Substitutions in a minibinder against an archaeal peptidase A2 domain-containing protein

The target was the peptidase A2 domain-containing protein of a Candidatus Bathyarchaeota archaeon.

Target sequence: MVAPMDISERIARLKACKRMKTMRIYGWIIAFSHVGSFQASAARALIDVGADVAIVGSEDKGEILISIRSSNEFYNRTDVHLGRDIASPLGNLLQGIGGGHTTSAGVNGAGDLETAFKYAAKMLKEKLRNHPRQ

Starting binder sequence: MSESAGNLSPEERARRLAAIIERLERIVKAGEEGPDKFAAAVKESGEPLAEVAAEGSFEERLAFIREMLEELKEARRKR

The predicted pose of the binder on its target:
Amino acid sequence: MVAPMDISERIARLKACKRMKTMRIYGWIIAFSHVGSFQASAARALIDVGADVAIVGSEDKGEILISIRSSNEFYNRTDVHLGRDIASPLGNLLQGIGGGHTTSAGVNGAGDLETAFKYAAKMLKEKLRNHPRQ
Amino acid sequence: MSESAGNLSPEERARRLAAIIERLERIVKAGEEGPDKFAAAVKESGEPLAEVAAEGSFEERLAFIREMLEELKEARRKR
């Protein structure tokens, strides 16, 4: 049964856009947001509207679910592998599991989402120090 | 904070790991029925570890989840 994008998914993407907070890390646009479900689709939406990296999560009863996406341009210019460089160590810090591919990664962990986002931002700063956007 | 992440009991960590394994097992089972069932199961799961398999061929995506699942099962057995 193939259907167009469910209305719940569409709303999640819109909420993520409305709630996003952006920062610049050496010129790269990093967008953080939160939605209760459809985090992967929401992260893709943030990339579509202009983020270089999108980190979208949820927190429920101490469980943290995070989807991370980046543009192909970001990977090609920075060599940042989201699964290896960000999600895996983030999962370890959150006493959970992280992993994925170069531009698509996920984390299942524990704690609070704001702290998880601070860890991710720190990791990106460390990885991007020698790859400013120019 | 490390305090929040460091406060899980062994029992709670085991429950969280078991839940992740269960979600991945359902996705793998659906994948054995074909790519349409696989895609539906991934989306319904809400599991970010599974949703990273959105890129690549169906076979590559299923193999990635199978590999991850085996690694998690091994980690559970070493407890």
């Amino acid at each position: 049964m193939v259907a167009p994008m469910d209305i719940s998914e569409r709303i999640a993407r819109l909420k993520a856009c409305k709630r996003m907070k952006t920062m610049r890390i050496y010129g790269w646009i990093i967008a953080f947001s939160h939605v209760g479900s459809f985090q992967a689709s929401a992260a893709r939406a943030l990339i579509d509207v202009g983020a270089d990296v999108a980190i979208v999560g949820s927190e429920d009863k101490g469980e943290i679910l995070i989807s991370i996406r980046s543009s192909n341009e970001f990977y090609n210019r920075t060599d940042v592998h989201l699964g290896r460089d960000i999600a895996s160590p983030l999962g370890n810090l959150l006493q959970g599991i992280g992993g994925g591919h170069t531009t698509s990664a996920g984390v299942n962990g524990a704690g609070d989402l704001e702290t998880a986002f601070k860890y991710a931002a720190k990791m990106l700063k460390e990885k991007l120090r020698n790859h400013p956007r120019q | 904070m490390s305090e929040s992440a460091g406060n899980l009991s062994p029992e709670e960590r085991a429950r969280r790991l078991a839940a992740i394994i269960e979600r991945l097992e359902r996705i793998v089972k659906a994948g054995e029925e074909g790519p349409d069932k696989f895609a539906a199961a991934v989306k319904e799961s809400g599991e970010p570890l599974a949703e990273v398999a959105a890129e690549g061929s169906f076979e590559e995506r299923l193999a990635f989840i199978r590999e991850m699942l085996e690694e998690l099962k091994e980690a559970r057995r070493k407890r």

All structures and binding effects described here are computed estimates, not measurements.

1. When A5G/E47D was modeled, the complex was destabilized relative to the starting design. Both substitutions lay in binder loops. The backbone of A5 had hydrogen-bonded to target Q95, whereas glycine held no lasting contact. E47 had hydrogen-bonded to target N108, which the shorter aspartate only grazed. Added flexibility or reduced reach could each have been responsible, and the starting design remained the current lead.

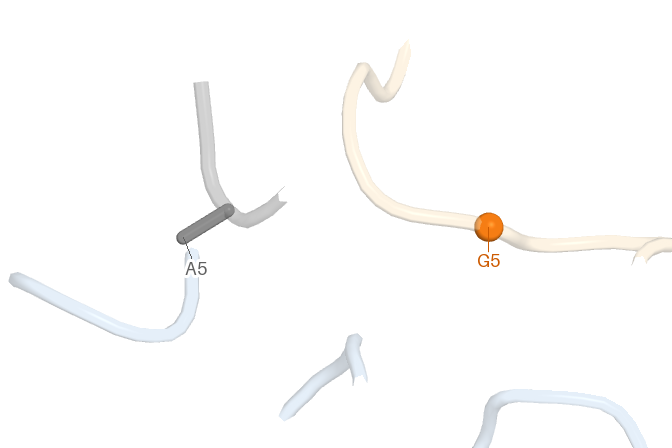
A5G, with the old binder overlaid on the new pose and no target residue near enough to draw; in the close-ups, old side chains are gray, new ones orange and target residues blue. These views use one predicted model apiece and draw its polar contacts as dashes; only those that persist from model to model count as bonds in the text.

2. Carrying N7R/A75R/R76Q, the binder was predicted to bind more strongly, and it became the current lead. None of the original residues had engaged the target consistently. The long arginines now just reached it, loop residue R7 at target Q95 and helix 3 residue R75 at target G96 and I97, while Q76 stayed clear. Such light contacts explained the gain only in part.

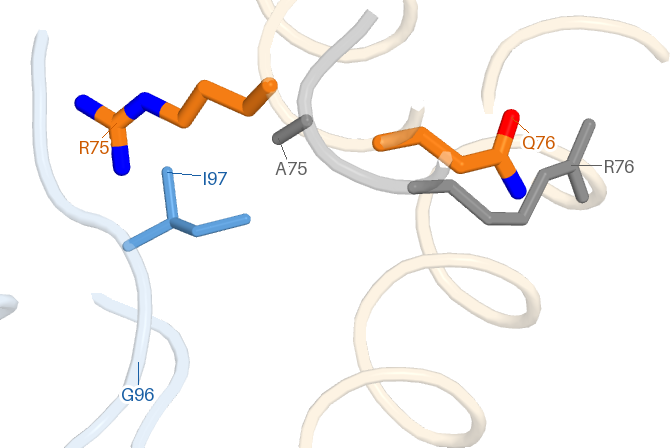
A75R and R76Q, with target G96 and I97.

3. R13N/E55Y seemed to leave predicted affinity intact. In helix 1, asparagine brushed target Q95 as arginine had. Loop residue E55 had only skimmed target R44 and T103, whereas tyrosine hydrogen-bonded to R44 and packed against target S104. Binder R16 also gained contacts, but binder L49 lost its packing on target I97 and binder V52 its backbone hydrogen bond to target H101. Gains and losses may have canceled, and the current lead was kept.

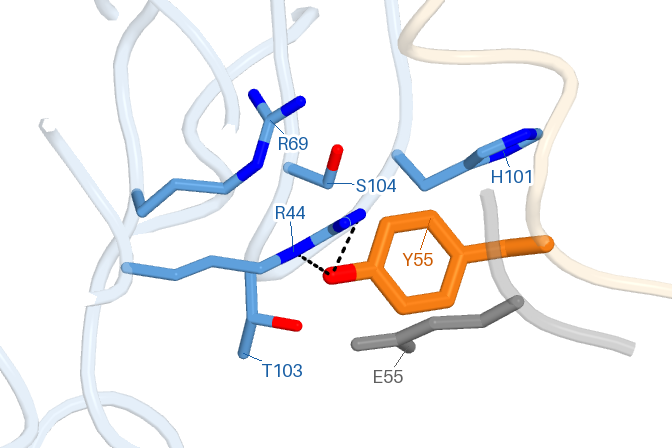
E55Y, with target R44, R69, H101, T103 and S104.

4. When R23Q/E47Y was modeled, the complex was severely destabilized, and the variant was discarded. R23, in helix 1, had formed a salt bridge with target E63, and loop residue E47 a hydrogen bond with target N108. Glutamine removed the charge needed for the former, and tyrosine put a bulky ring at the site of the latter. No reliable binding pose emerged, so the new contacts could not be assessed.

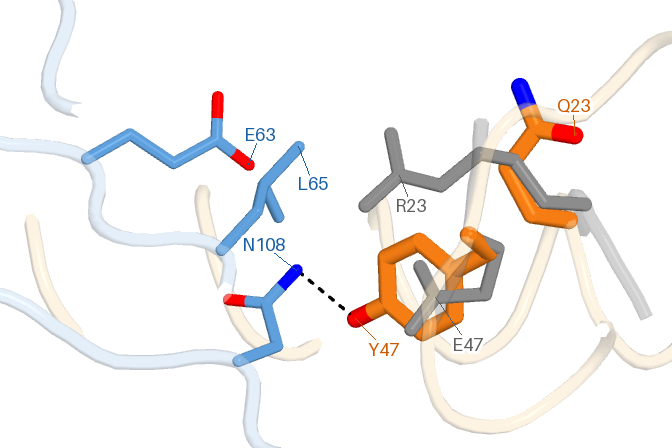
E47Y and R23Q, with target E63, L65 and N108.

5. With G31A/G56Q, the binder was probably a stronger one in the model, and it replaced the current lead. Loop residue G56 had offered the target nothing, but glutamine both hydrogen-bonded to target H101 and lay against it, as suits an amide beside a polar ring. Binder V52 exchanged its backbone hydrogen bond to H101 for packing. A31 made no stable contact, like the glycine before it, but may have steadied helix 1.

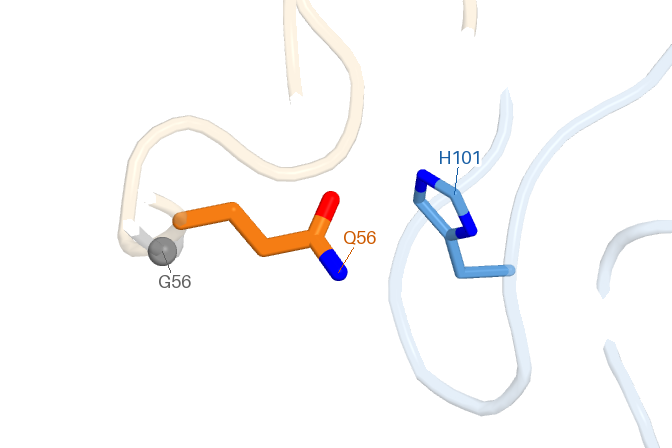
G56Q, with target H101.

6. A53P/E55V appeared to diminish predicted affinity and was not retained. Loop residue A53 had packed against target H101 and hydrogen-bonded through its backbone to target S104. Proline, which lacks an amide hydrogen and restricts the backbone, only rested on S104. V55 gave up the glutamate's faint contact with target R44. Binder E51 also lost its backbone bond to target R69, and binder V52 its packing on target G100 and S104, suggesting a wider disturbance of the loop.

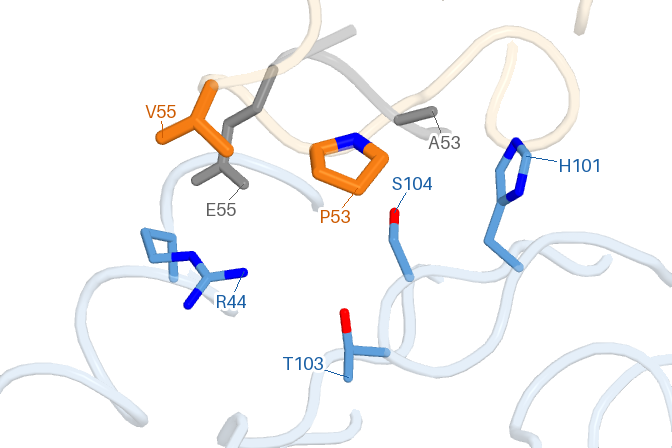
A53P and E55V, with target R44, H101, T103 and S104.

7. Modeling L8V/A53K/E55L greatly destabilized the complex, leaving the current lead in place. In the N-terminal loop, valine preserved the leucine's backbone bond and packing with target Q95 but no longer reached target A110. K53 lost the alanine's contacts with target H101 and S104, L55 no longer approached target R44, and binder V52 came off S104. A large side chain may fit poorly at position 53, although the three substitutions were not separated.

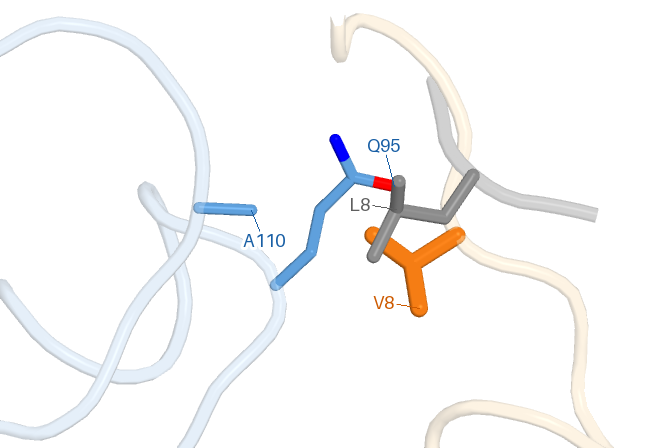
L8V, with target Q95 and A110.

8. Carrying E51Q/A53G/M68Q, the binder was expected to bind more tightly, and all three substitutions were carried forward. Loop residue Q51 retained the glutamate's packing on target A40 and backbone bond to target R69. Glycine gave up the alanine's packing on target H101 but, unlike proline and lysine, kept the backbone bond to target S104. In helix 3, Q68 grazed target G99, where methionine had made no stable contact. Binder P48 and L49 gained packing on target V107 and G99, respectively, while binder K43 lost its salt bridge to target E9. The loop may have settled closer to the target's strands.

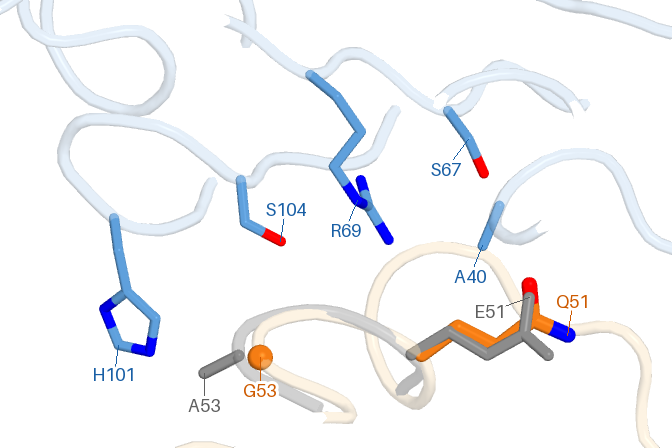
E51Q and A53G, with target A40, S67, R69, H101 and S104.

9. L8I/L17D seemed to enhance predicted affinity, giving a new current lead. Isoleucine packed on both target Q95 and A110, as leucine had and valine had not, and formed a backbone bond to Q95 that the preceding lead lacked. Position 17, in helix 1, stayed off the target with either residue. Binder K43 regained target E9 and binder E71 packed on target I97, but binder I20, P48 and L49 each lost some packing, so the contacts pointed to no single cause.

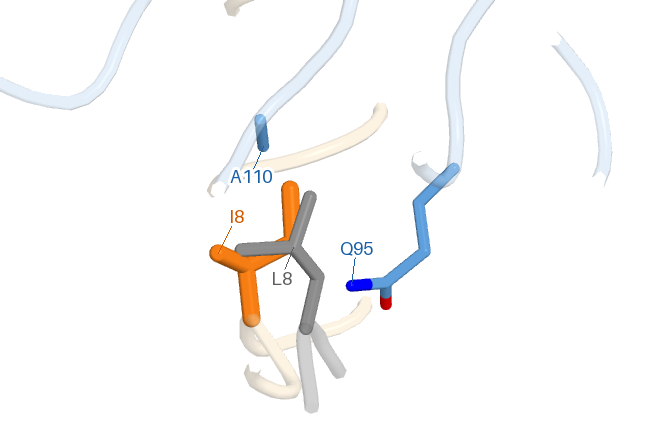
L8I, with target Q95 and A110.

10. When I20Y/Q56S/E71D was modeled, the complex was strongly destabilized, and the variant was set aside. In helix 1, I20 had packed on target N108, and tyrosine extended to target G96 and I97 as well. The other substitutions shortened side chains: S56 lost the glutamine's hydrogen bond and packing with target H101, and D71, in helix 3, lost the glutamate's packing on target I97. Binder K43 also parted from target E9. The ring either failed to compensate or itself crowded the interface.

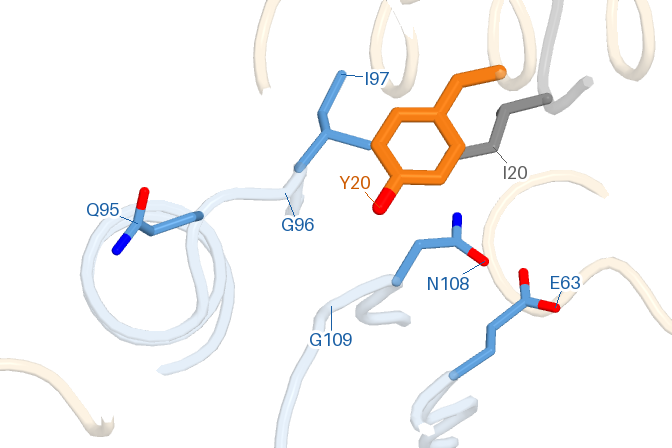
I20Y, with target E63, Q95, G96, I97, N108 and G109.

11. Bearing R16H/G46A/L72H, the binder was predicted to be much weaker than the current lead, which was kept. R16, in helix 1, had hydrogen-bonded to the backbone of target G62 and packed on target A110; histidine merely lay against target G62 and E63. Loop position 46 remained marginal, near target L65. In helix 3, H72 kept the leucine's packing on target I97 and added a hydrogen bond to target N108. Binder I8 and K43, however, lost their bonds to target Q95 and E9. Losing the arginine's reach or placing a polar ring against I97 could have been costly.

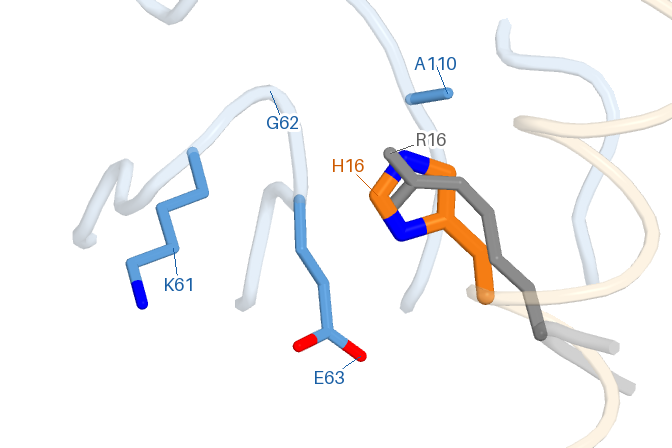
R16H, with target K61, G62, E63 and A110.

12. I20L/E71I appeared to raise computed affinity, and the variant became the current lead. L20 packed on target N108, as isoleucine had, and I71 on target I97, as glutamate had. Binder L49 gained packing on target G106. The partners thus changed little, but the chemistry did: a hydrocarbon side chain plausibly suited I97 better than a carboxylate, which is costly to shield from water. Leucine's preference for helices may also have helped.

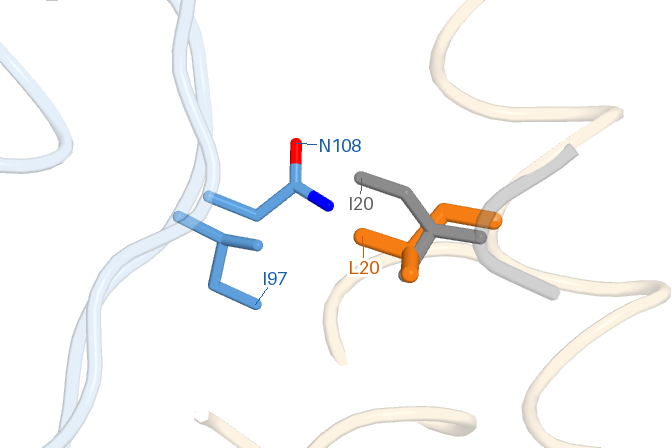
I20L, with target I97 and N108.

13. In the model of E47D/I71K, the complex was destabilized, and neither substitution was kept. E47 had hydrogen-bonded to target N108 despite lying near the like charge of target E63. As in variant 1, aspartate scarcely reached N108. K71 still packed on target I97 but returned a charge to that nonpolar contact. Either change could account for the decline.

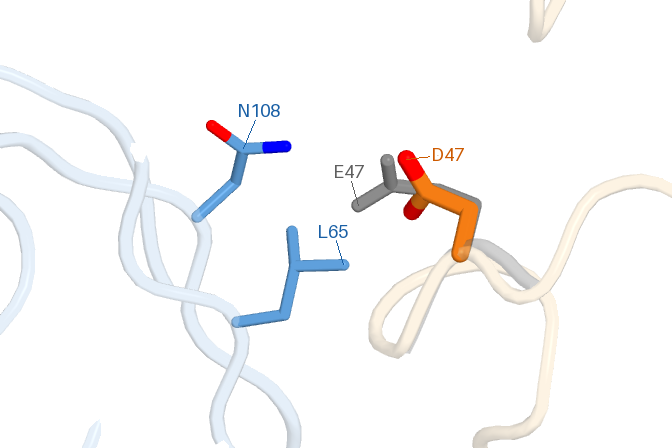
E47D, with target L65 and N108.

14. Carrying R16N/L49F/V52I, the binder was modeled as far weaker, so the current lead stood. N16 lost the arginine's packing on target A110. In the loop, F49 added target I97 to the leucine's contacts with target G98 and G106, while I52 retained the valine's contacts with target G100, H101, S104 and A105. Binder I8 lost its bond to target Q95, and binder K43 separated from target D6 and F38. Glycine-rich strands offer a shallow surface, and larger side chains there may have displaced the binder.

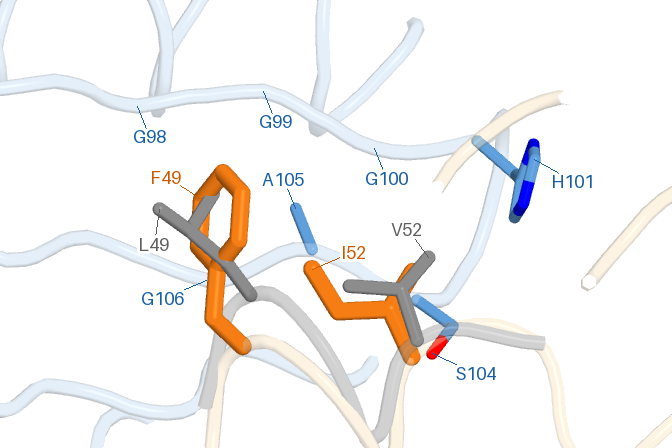
V52I and L49F, with target G98, G99, G100, H101, S104, A105 and G106.

15. R16K/E47Q/Q68T seemed to reduce predicted affinity and was dropped. Lysine, though still cationic, lost the arginine's packing on target A110 and only brushed target K61 and E63. Q47 preserved the hydrogen bond to target N108 while removing the like charge near E63. T68 only skimmed target I97, on which glutamine had packed. Binder Q56 lost its hydrogen bond to target H101, and binder K43 its packing on target F38. Any benefit of neutralizing position 47 was evidently outweighed.

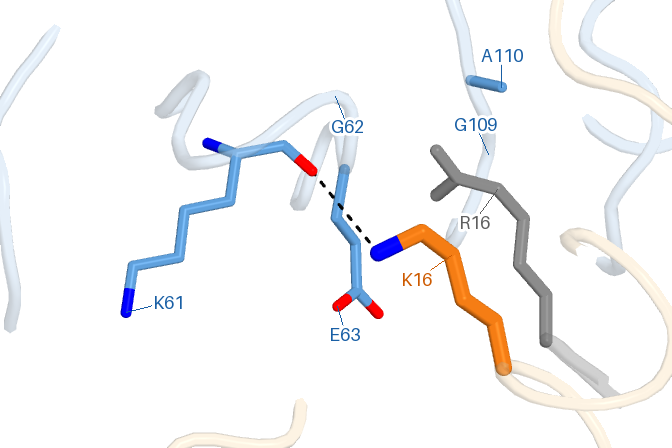
R16K, with target K61, G62, E63, G109 and A110.

16. When L49F/L72I was modeled, the complex was markedly destabilized, and the current lead was retained. F49 again added target I97 to the leucine's contacts with target G98 and G106, and I72 packed on I97 as leucine had. Yet binder L20 lost target N108, and binder K43 again left target D6 and F38. This repetition supported the inference that phenylalanine was too bulky at position 49, although β-branching at position 72 could also have strained helix 3.

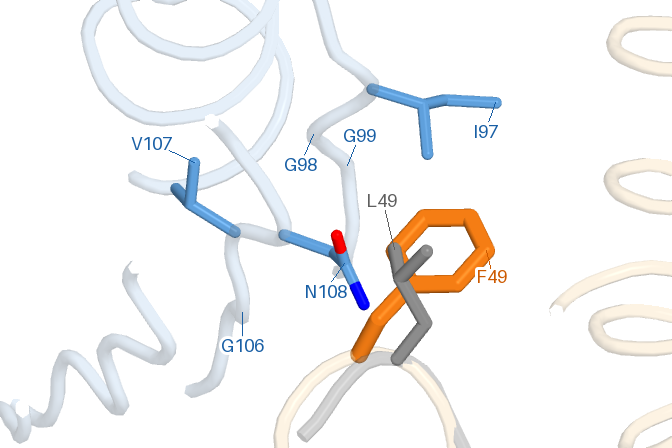
L49F, with target I97, G98, G99, G106, V107 and N108.

17. With E47V/L72F, the binder was predicted to be far weaker and was rejected. Valine could not supply the glutamate's side-chain hydrogen bond to target N108, and phenylalanine enlarged the residue that had rested on target I97. The model gave no dependable pose, so both explanations remained conjectural.

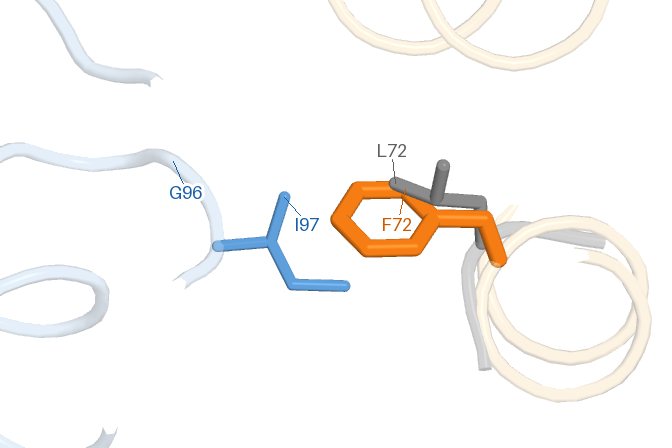
L72F, with the variant overlaid on the earlier design's pose beside target G96 and I97.

18. E3S/R7T/V52H appeared to lower predicted affinity and was not adopted. Position 3, in the N-terminal loop, stayed off the target, and T7 only grazed target Q95, against which arginine had packed. H52 hydrogen-bonded to and packed on target H101 but abandoned the valine's contacts with target G100, S104 and A105. Binder E55 gained a hydrogen bond to target T103, while binder K43 and L49 lost target F38 and G106, respectively. The new polar contacts apparently did not repay the lost packing.

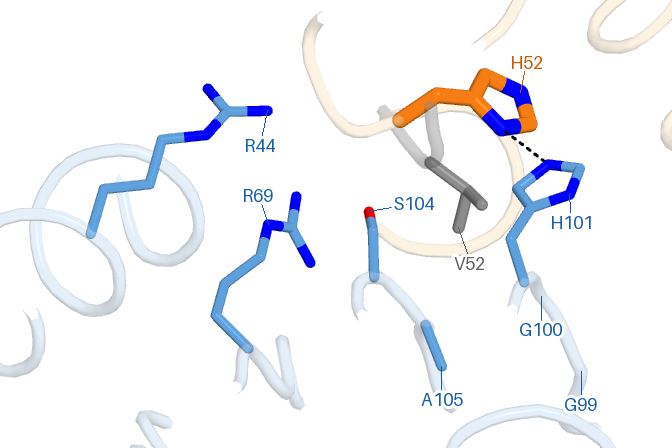
V52H, with target R44, R69, G99, G100, H101, S104 and A105.

Variant 12 was the best design overall and was predicted, with a confidently modeled interface, to bind far better than the starting design. It carried N7R/L8I/L17D/I20L/G31A/E51Q/A53G/G56Q/M68Q/E71I/A75R/R76Q.

Final binder sequence: MSESAGRISPEERARRDAALIERLERIVKAAEEGPDKFAAAVKESGEPLAQVGAEQSFEERLAFIREQLEILKERQRKR

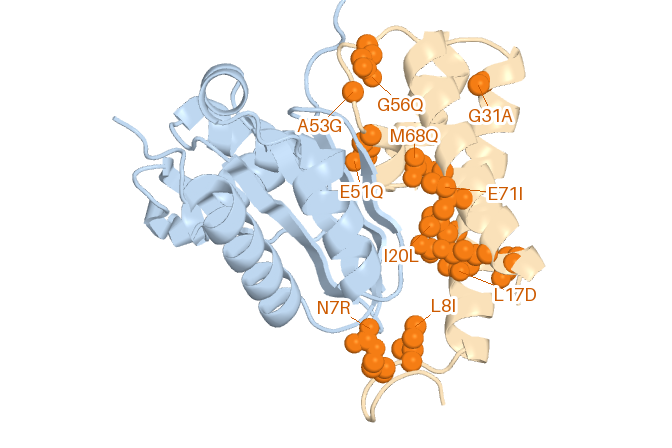
The final complex, with the target in pale blue, the binder in pale orange and side chains that differ from the start as orange spheres.

The predictions favor a binder that lays a loop closely along the target's glycine-rich strands. Compact nonpolar residues suit this surface: binder P48 on target L65, I66 and G106, binder L49 on target G98 and G106, and binder V52 on target G100, H101, S104 and A105. Backbone hydrogen bonds from binder Q51 to target R69, and from a small residue at binder position 53 to target S104, anchor the loop, while binder Q56 engages target H101. From binder helix 3, F64 covers target G99 to H101, the aliphatic I71 and L72 join Q68 around target I97, and R75 bonds to the backbone of target G96.

Elsewhere the predictions favor leucine or isoleucine at binder positions 8 and 20, against target Q95 and A110 and target N108, respectively. The polar positions need reach: binder R7 to target Q95, binder R16 to target A110, binder R23 to target E63, binder K43 to target D6 and F38, and binder E47 to target N108. Since substitutions were always tested in groups, these individual preferences remain inferences. On that evidence, the changes to avoid are rings at binder positions 20, 47, 49, 52 and 72, proline or lysine at 53, charge at 71, and shorter side chains at 8, 16, 47 and 56, even where a replacement adds contacts of its own.